Side Chains at the Interface of a Peroxiredoxin Minibinder

The target is a peroxiredoxin from Alphaproteobacteria, possibly a single domain of the protein.

Target sequence: MIKNNLNIIIHSKFIDKIHYGLTLGTASKALDHDVILFFSMKSIYALTLDNENLGWTNLTTEDGASAHSFDKSLKDKNIVCFEELLQMCNELEIKFMICEMGLKFLNLNYSDLRKDIKLYDGGLITLLDNSENTNSRLLFI

The starting binder is a helical miniprotein of 73 residues: SEEKLRMLVKLLLQLNNVPPSKGEEFLRFFKKFADGTATEKTAEDYVRLARRNGVPERVARKHIRLVEDFARQ

Co-folded model of the target and the binder:
């Protein structure tokens, strides 16, 4: 059986959209699909780490709520919180990729990103090349 | 670890619209898949549990592989 794959460009800066992008990745992985999450522009802030400050904690929802309020709402409703979901993606071997153009735009280096998530080589062209087979799907969030 | 497995079970149940109250039943099976003590009967019993809770057999069997792969890390 040819293995399906799902490639997700995560573009949104909003923590609630990023959270559902991670959720979609885990659902696809639970169906035994390969998954790539490609963080393209301001979404890269979700993966930064500055002096123990996890960057996703500085994001807001589409409606303007804080990351803390969003994550607390998830916790209160027994829904997987952002950090738990992110760690689960990593443990399920979902591949994370970073747009280097996005890093440059944000004046960031790879050293500004958290080290506990393995990053895979390649940029947007590599992602698109991986998406060219008949069992691939490409989504933009 | 058991903590990580509980989190995986929680996530899988939510993604399949299975009530969280079923968590311990599913976890008991997933522990056997994770520690390698599951038999074919274990898998058949798990599939019956999954189907009773709205999870098709094909999907349930993919979750078995996911848990086995998860445990090998």
């Amino acid at each position: 059986m040819i293995k399906n794959n799902l490639n997700i460009i995560i573009h949104s800066k909003f923590i609630d959209k990023i959270h559902y992008g991670l959720t979609l990745g885990t659902a696809s992985k639970a169906l035994d699909h390969d998954v790539i999450l490609f963080f393209s522009m301001k979404s890269i802030y979700a993966l930064t780490l500055d002096n123990e400050n996890l960057g996703w904690t500085n994001l807001t929802t589409e409606d303007g709520a804080s990351a803390h309020s969003f994550d607390k709402s998830l916790k209160d409703k027994n829904i997987v919180c952002f950090e738990e979901l992110l760690q689960m993606c990593n443990e399920l071997e979902i591949k994370f990729m970073i747009c280097e153009m996005g890093l440059k735009f944000l004046n960031l280096n790879y050293s500004d990103l958290r080290k506990d998530i393995k990053l895979y080589d390649g940029g947007l062209i590599t992602l698109l090349d991986n998406s060219e087979n008949t069992n691939s799907r490409l989504l933009f969030i | 670890s058991e903590e990580k497995l509980r989190m995986l079970v929680k996530l899988l149940l939510q993604l399949n619209n299975v009530p969280p109250s079923k968590g311990e039943e599913f976890l008991r099976f997933f522990k056997k898949f994770a520690d390698g003590t599951a038999t074919e009967k274990t898998a058949e019993d798990y599939v019956r549990l999954a189907r009773r809770n709205g999870v098709p057999e094909r999907v349930a069997r993919k979750h078995i592989r996911l848990v086995e792969d998860f445990a090998r890390q």

The site on the target includes a helical stretch with Thr23, Thr26, Ala27, Ala30 and Leu31, followed by Asp32; a loop with Asn78, Ile79 and Val80; and a helical stretch with Glu84, Met88, Glu91 and Leu92. The binder faces it mainly with helices 1 and 4.

All structures and binding effects here come from computer predictions, and none is measured. Each mutant is made from and compared with the reference, the best design so far, initially the starting binder. Residues belong to the binder unless marked as the target's.

Problem. What does L8R/R65V/L66I do across helices 1 and 4?

Solution. It gives a predicted loss, with no reliable model of the complex. In the reference, Leu8 lies against target Met88 and Leu92, Leu66 against target Lys29, Ala30 and Leu92, and Arg65 grazes target Asp32. A charge at position 8 may suit its nonpolar surroundings poorly, but the cause remains uncertain.

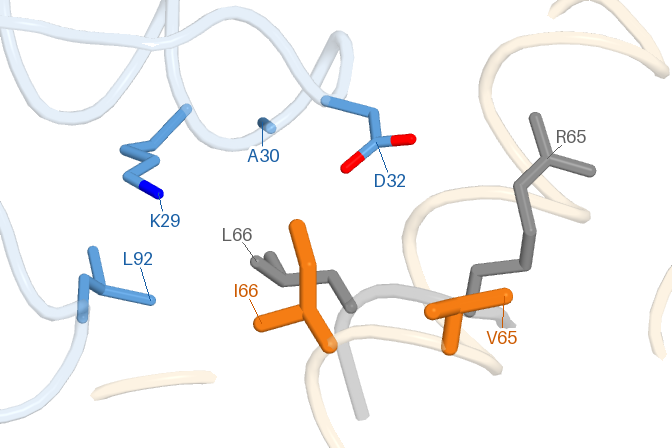
L66I and R65V near target Lys29, Ala30, Asp32 and Leu92, with old side chains gray, new ones orange and target residues blue, as in all close-ups. The close-ups each come from a single predicted structure, whose polar contacts are dashed; the discussion ignores those that don't recur across predictions.

Problem. How does Q14W, in helix 1, fare?

Solution. It is predicted to boost binding and becomes the reference. Gln14 donates a hydrogen bond to the backbone of target Asn78, whereas Trp14 packs against target Ile79, and Leu15 now reaches target Thr26. Covering nonpolar surface with the indole ring probably outweighs the lost bond.

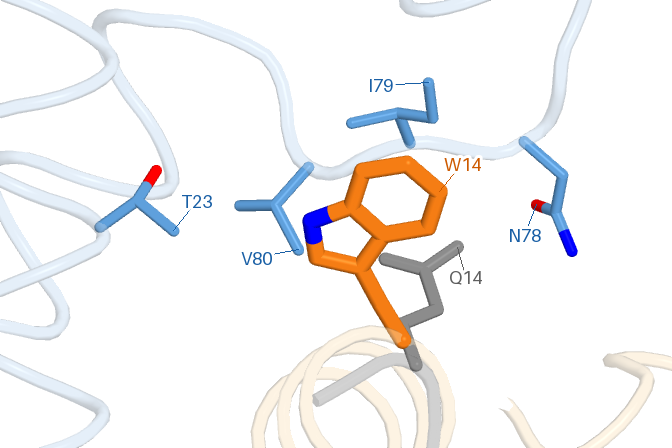
Q14W with target Thr23, Asn78, Ile79 and Val80.

Problem. What follows from exchanging lysine for arginine in K10R/K62R?

Solution. The calculation disfavors it. Arg10 keeps the salt bridge to target Glu84 and hydrogen-bonds to target Asn78, but gives up Lys10's packing along target Asn78, Ile79 and Val80. Arg62 repeats Lys62's contacts with target Leu31, so the lost packing is the likelier cause.

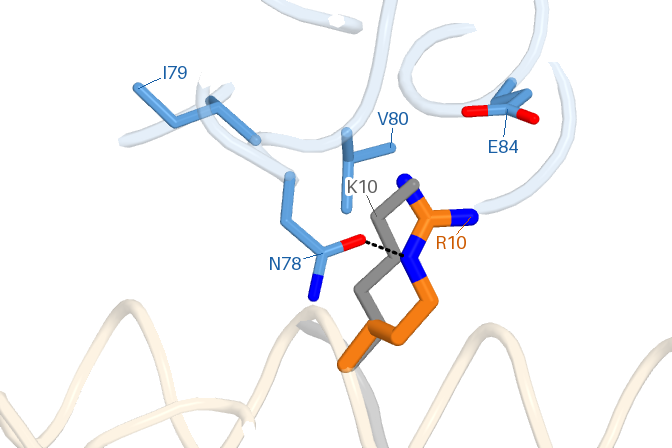
K10R with target Asn78, Ile79, Val80 and Glu84.

Problem. What about K10R/P20E/K62R, which also alters helix 2?

Solution. This too is a predicted loss. The arginines behave as before. Glu20 touches target Asn78, as Pro20 does, and adds a hydrogen bond to it, which does not rescue the arginine pair.

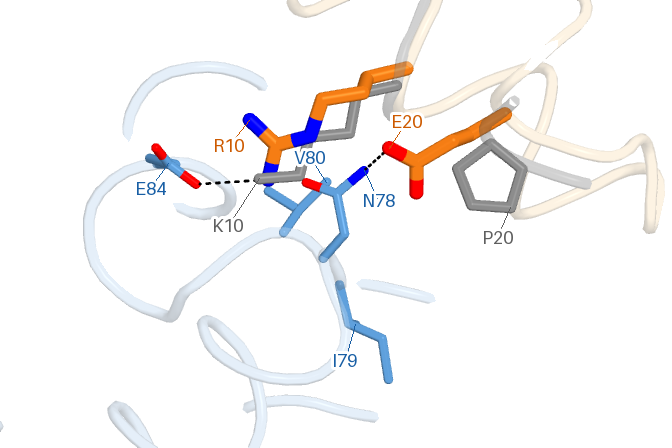
K10R and P20E with target Asn78, Ile79, Val80 and Glu84.

Problem. How does K10F/Q73E affect the complex?

Solution. It is predicted to destabilize it. Phe10 makes no lasting contact, forfeiting lysine's packing and salt bridge, while Met7 and Leu11 lose target Val80. At the chain's end, Gln73 only brushes target Glu91, whereas Glu73 sits against the like-charged target Glu93. Either substitution could be responsible.

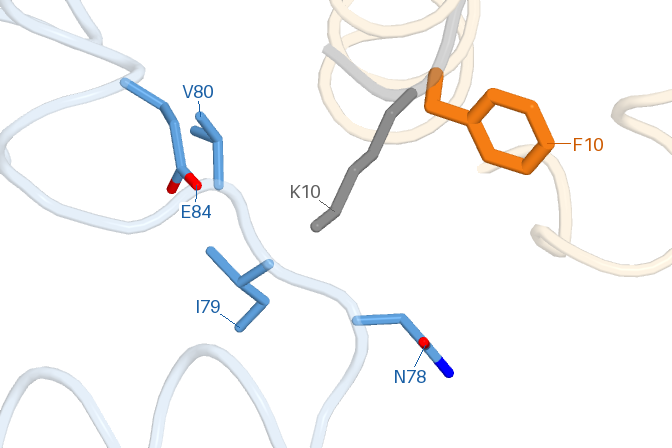
K10F with target Asn78, Ile79, Val80 and Glu84.

Problem. What is the effect of M7W in helix 1?

Solution. Predicted binding is essentially unchanged, and the reference stays. Met7 touches target Val80, Glu84 and Met88. Trp7 trades the valine for target Gln87 and hydrogen-bonds to the glutamate, while Lys10 loses target Ile79 and His63 loses target Ala30. These changes seem to cancel.

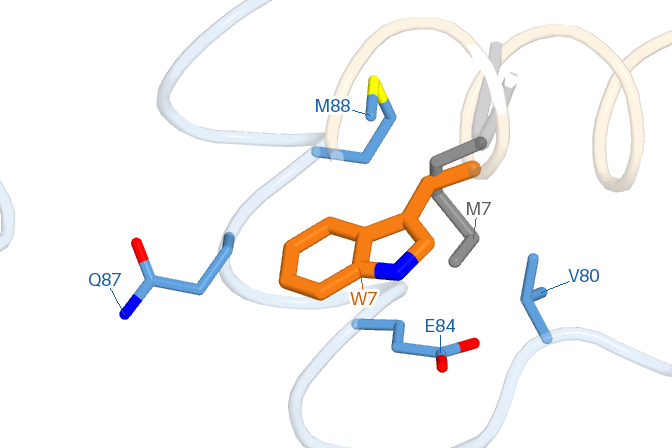
M7W with target Val80, Glu84, Gln87 and Met88.

Problem. Where does K10A/L11R/K62I leave the binder?

Solution. It brings a large predicted loss, and the binder cannot be placed with confidence. The substitutions remove Lys10's salt bridge, Leu11's packing on target Thr26 and Val80, and Lys62's hydrogen bond to the backbone of target Leu31. Burying arginine at position 11 is plausibly costly, though the effects cannot be separated.

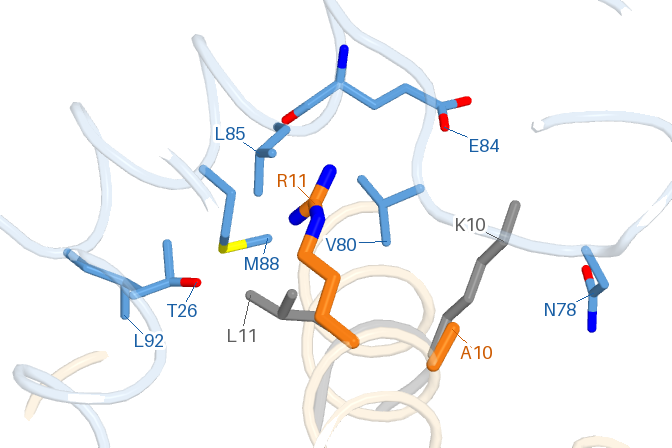
L11R and K10A, overlaid on the reference pose, with target Thr26, Asn78, Val80, Glu84, Met88 and Leu92.

Problem. What does an aromatic ring do in L8F?

Solution. It is predicted to diminish binding. Leu8 touches target Met88, and Phe8 adds target Leu92. However, Met7, Lys10 and His63 lose target Val80, Ile79 and Ala30, respectively. The rigid ring may nudge the binder out of its fit.

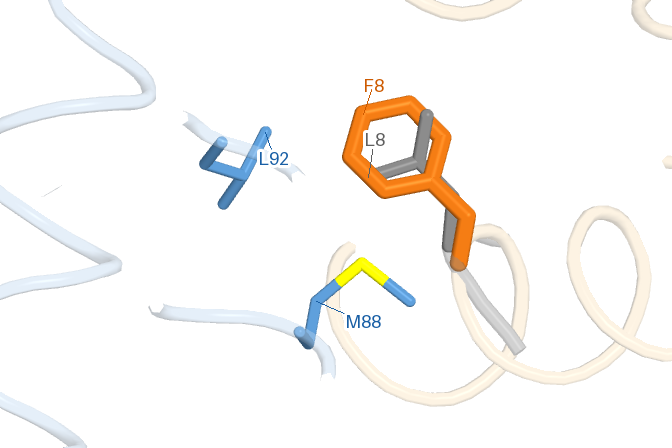
L8F with target Met88 and Leu92.

Problem. How does L15H/K62V/F70M, spanning helices 1 and 4, compare?

Solution. It is favored by the calculation and becomes the reference. His15 keeps leucine's packing on target Thr26 and Ala27 and adds hydrogen bonds to the threonine and the alanine's backbone. Val62 moves from target Leu31 to target Ala30 and Asp32, while Arg58 takes over Lys62's backbone hydrogen bond. Met70 touches target Glu91 in place of Phe70's partners, target Met88 and Leu92. Histidine's polar ring looks well matched, but no substitution can be credited alone.

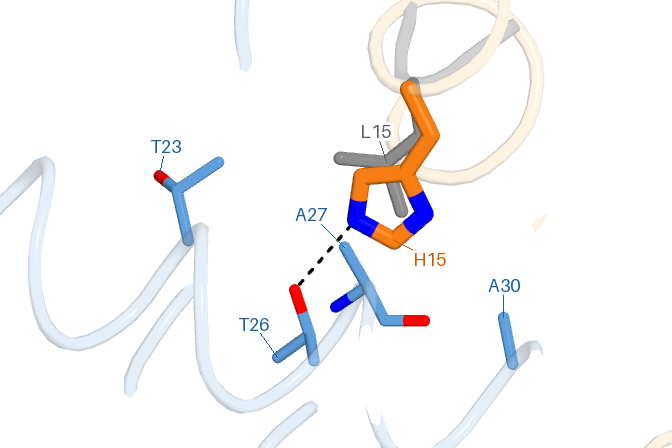
L15H with target Thr23, Thr26, Ala27 and Ala30.

Problem. What does L8M do in helix 1?

Solution. The predicted effect is neutral, so Leu8 stays. Met8 extends leucine's contact with target Met88 to target Leu92. Unlike phenylalanine, it costs no contacts elsewhere, perhaps because it can flex.

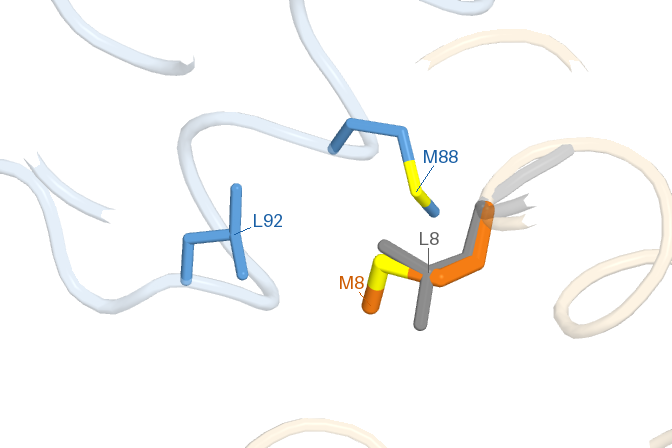
L8M with target Met88 and Leu92.

Problem. How does the complex respond to W14M/V62R?

Solution. It is predicted to be strongly destabilized. Trp14 now spans target His19, Thr23 and Ile79, and Met14 retains only the threonine. Arg62 leaves valine's partners, target Ala30 and Asp32, to hydrogen-bond with the backbone of target Leu31. Met7 and Pro20 also lose contacts. Losing the broad indole probably matters, though Arg62 may contribute.

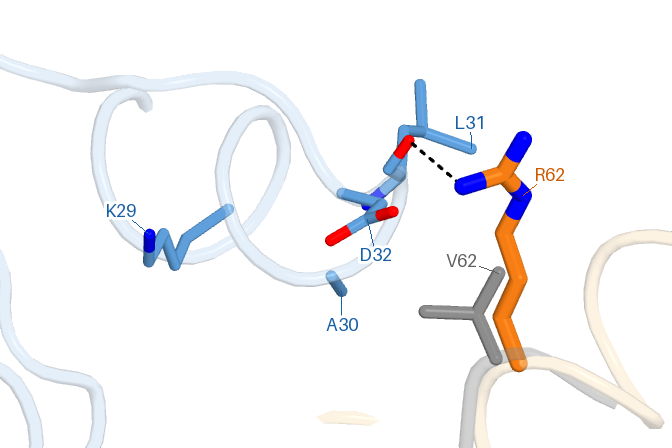
V62R with target Lys29, Ala30, Leu31 and Asp32.

Problem. What comes of changing the ring in H15Y?

Solution. A large predicted loss results. Tyr15 still hydrogen-bonds to target Thr26, but its backbone partner shifts from target Ala27 to target Thr23. Leu11 exchanges target Thr26 for target Leu85, Met7 loses target Gln87, and Pro20 loses target Asn78. The longer side chain appears to disturb its neighbors' fit.

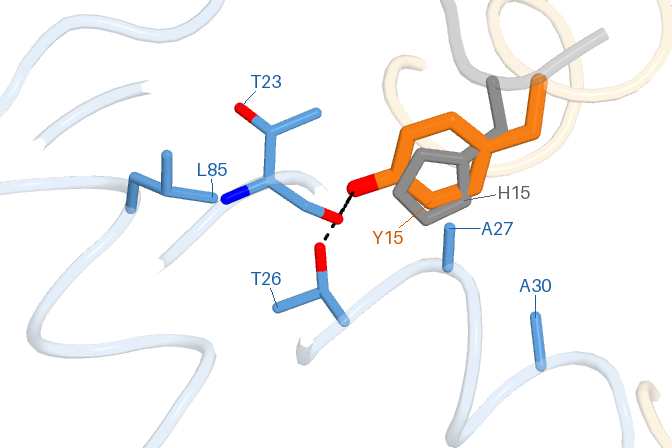
H15Y with target Thr23, Thr26, Ala27, Ala30 and Leu85.

Problem. How does the helix 1 pair L8M/L12V fare?

Solution. It yields a predicted gain and becomes the reference. Met8 again adds target Leu92, while Val12 gives up Leu12's slight touch on target Ala30, which Leu66 also loses. Trp14 gains a hydrogen bond to target Thr23, and Lys10 packs against target Glu84. Since L8M alone is neutral, L12V or the pairing seems responsible, perhaps by letting the helix settle.

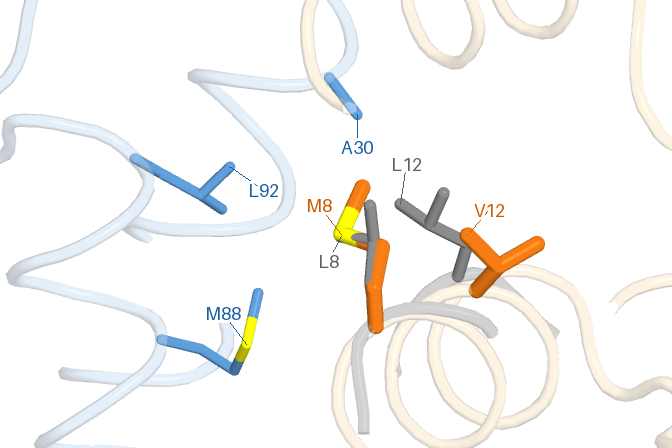
L8M and L12V with target Ala30, Met88 and Leu92.

Problem. What happens with K4E/Q73A, near the two ends of the chain?

Solution. It is disfavored by the calculation. Lys4's salt bridge to target Glu91 gives way to neighboring negative charges, and Ala73 cannot make Gln73's hydrogen bond to that residue's backbone. Trp14's hydrogen bond also disappears. Both substitutions plausibly weaken the hold on this acidic edge.

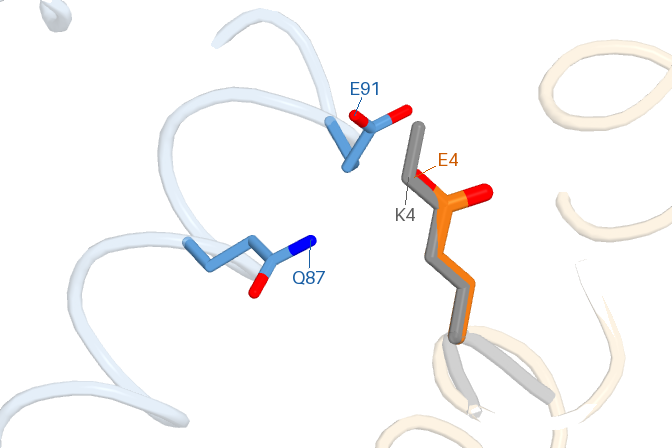
K4E with target Gln87 and Glu91.

Problem. What does V9A do in helix 1?

Solution. Predicted binding hardly changes, and Val9 stays. Neither valine nor alanine here touches the target consistently, which probably explains the tolerance, although Lys10 loses its packing on target Glu84.

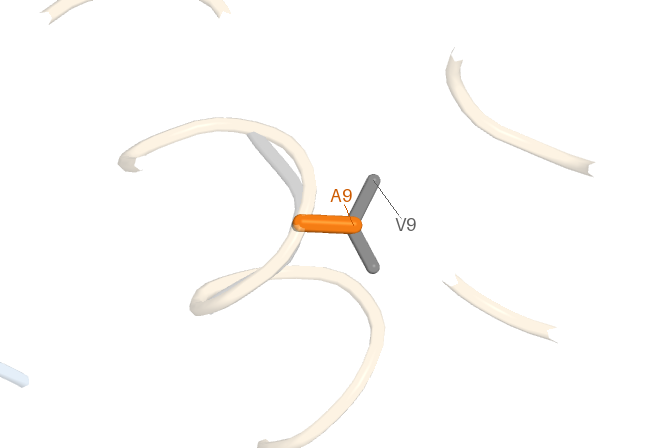
V9A, with no target residue near enough to draw.

Problem. What is the effect of M70D in helix 4?

Solution. It is predicted to diminish binding sharply. In the reference, Met70 lies against target Met88 and Glu91. Asp70 abandons that packing and puts a negative charge beside the glutamate, while Lys10 and Val62 lose contacts. Repulsion and lost nonpolar cover likely act together.

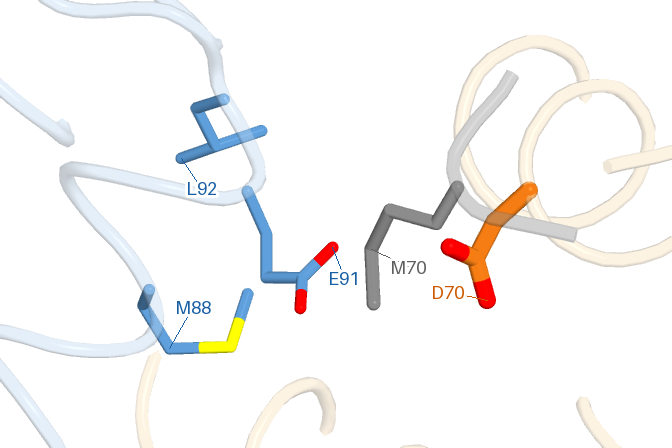
M70D with target Met88, Glu91 and Leu92.

Problem. How does L11Y/P20I/R65Y compare with the reference?

Solution. The calculation strongly disfavors it. Leu11 fits among target Thr26, Val80 and Met88. Tyr11 leaves the valine, reaches target Ala30 and Leu92, and hydrogen-bonds to the target backbone, while Met8 loses target Met88 and Trp14 loses its hydrogen bond. Ile20 keeps proline's contact with target Asn78, but Tyr65 forfeits the salt bridge Arg65 now makes with target Asp32. Crowding and the lost charge pair are both plausible causes.

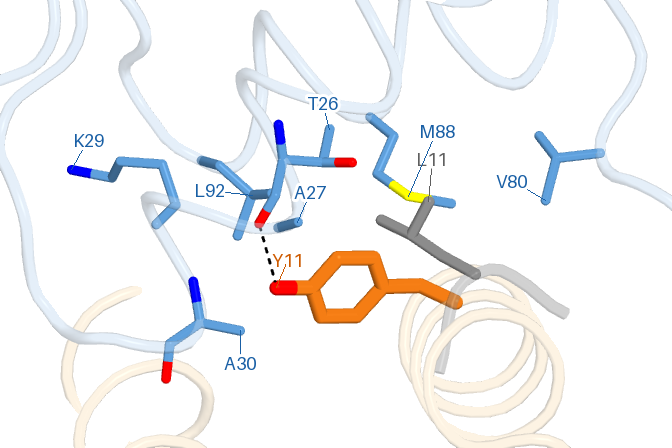
L11Y with target Thr26, Ala27, Ala30, Val80, Met88 and Leu92.

Problem. What does H15W/R65H do to the complex?

Solution. It is predicted to destabilize it greatly. Trp15 keeps the hydrogen bond to target Thr26 and reaches target Ala30, but lacks histidine's bond to the backbone of target Ala27. His65 loses the salt bridge to target Asp32. The result echoes H15Y, though either substitution may contribute.

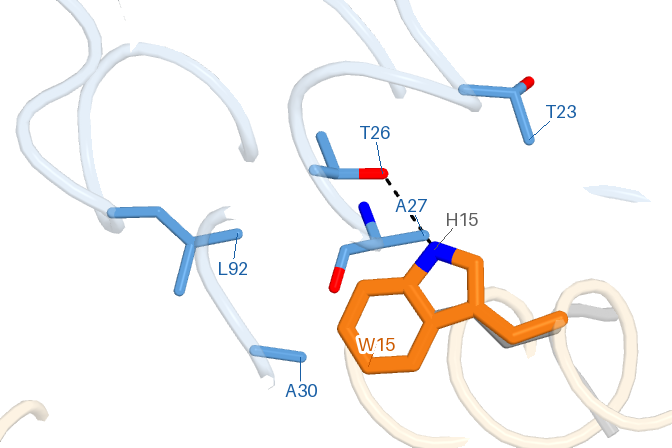
H15W with target Thr23, Thr26, Ala27, Ala30 and Leu92.

The best design overall carries L8M/L12V/Q14W/L15H/K62V/F70M. It is predicted to bind far better than the starting binder, and its interface is modelled with confidence.

Final sequence: SEEKLRMMVKLVLWHNNVPPSKGEEFLRFFKKFADGTATEKTAEDYVRLARRNGVPERVARVHIRLVEDMARQ

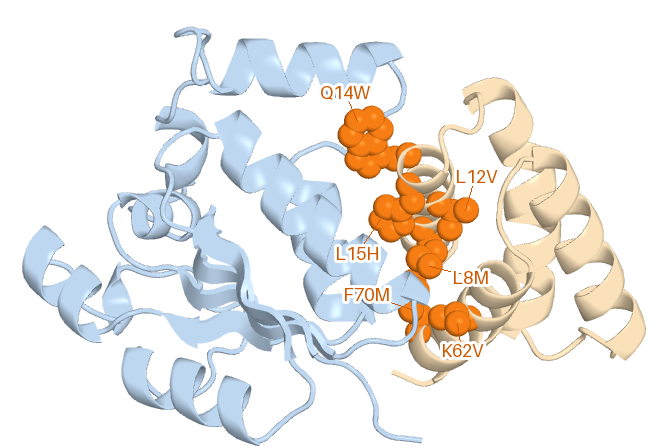
The final complex, with the target pale blue, the binder pale orange and side chains that differ from the start as orange spheres.

The predictions favor a nonpolar center on helix 1, with Met7, Met8 and Leu11 around target Met88, and the smaller valine at position 12 alongside Met8. They favor tryptophan at 14, against target Thr23 and Ile79, and a compact hydrogen-bonding ring, histidine, at 15, against target Thr26 and Ala27. On helix 4, the preferred design places Val62 against target Ala30, Leu66 against target Leu92 and an uncharged Met70 against target Met88 and Glu91.

Around this center, the favored design meets the target's acids with positive side chains: Lys4 with target Glu91, Lys10 with target Glu84 and Arg65 with target Asp32, although these are varied only alongside other substitutions. Positions 7 and 9 tolerate the changes tried. The predictions argue against phenylalanine at 8, larger rings at 15 and negative charge near target Glu91 and, less certainly, against replacing Lys10 or Leu11. An added hydrogen bond or contact is not enough when it comes at the expense of neighboring packing.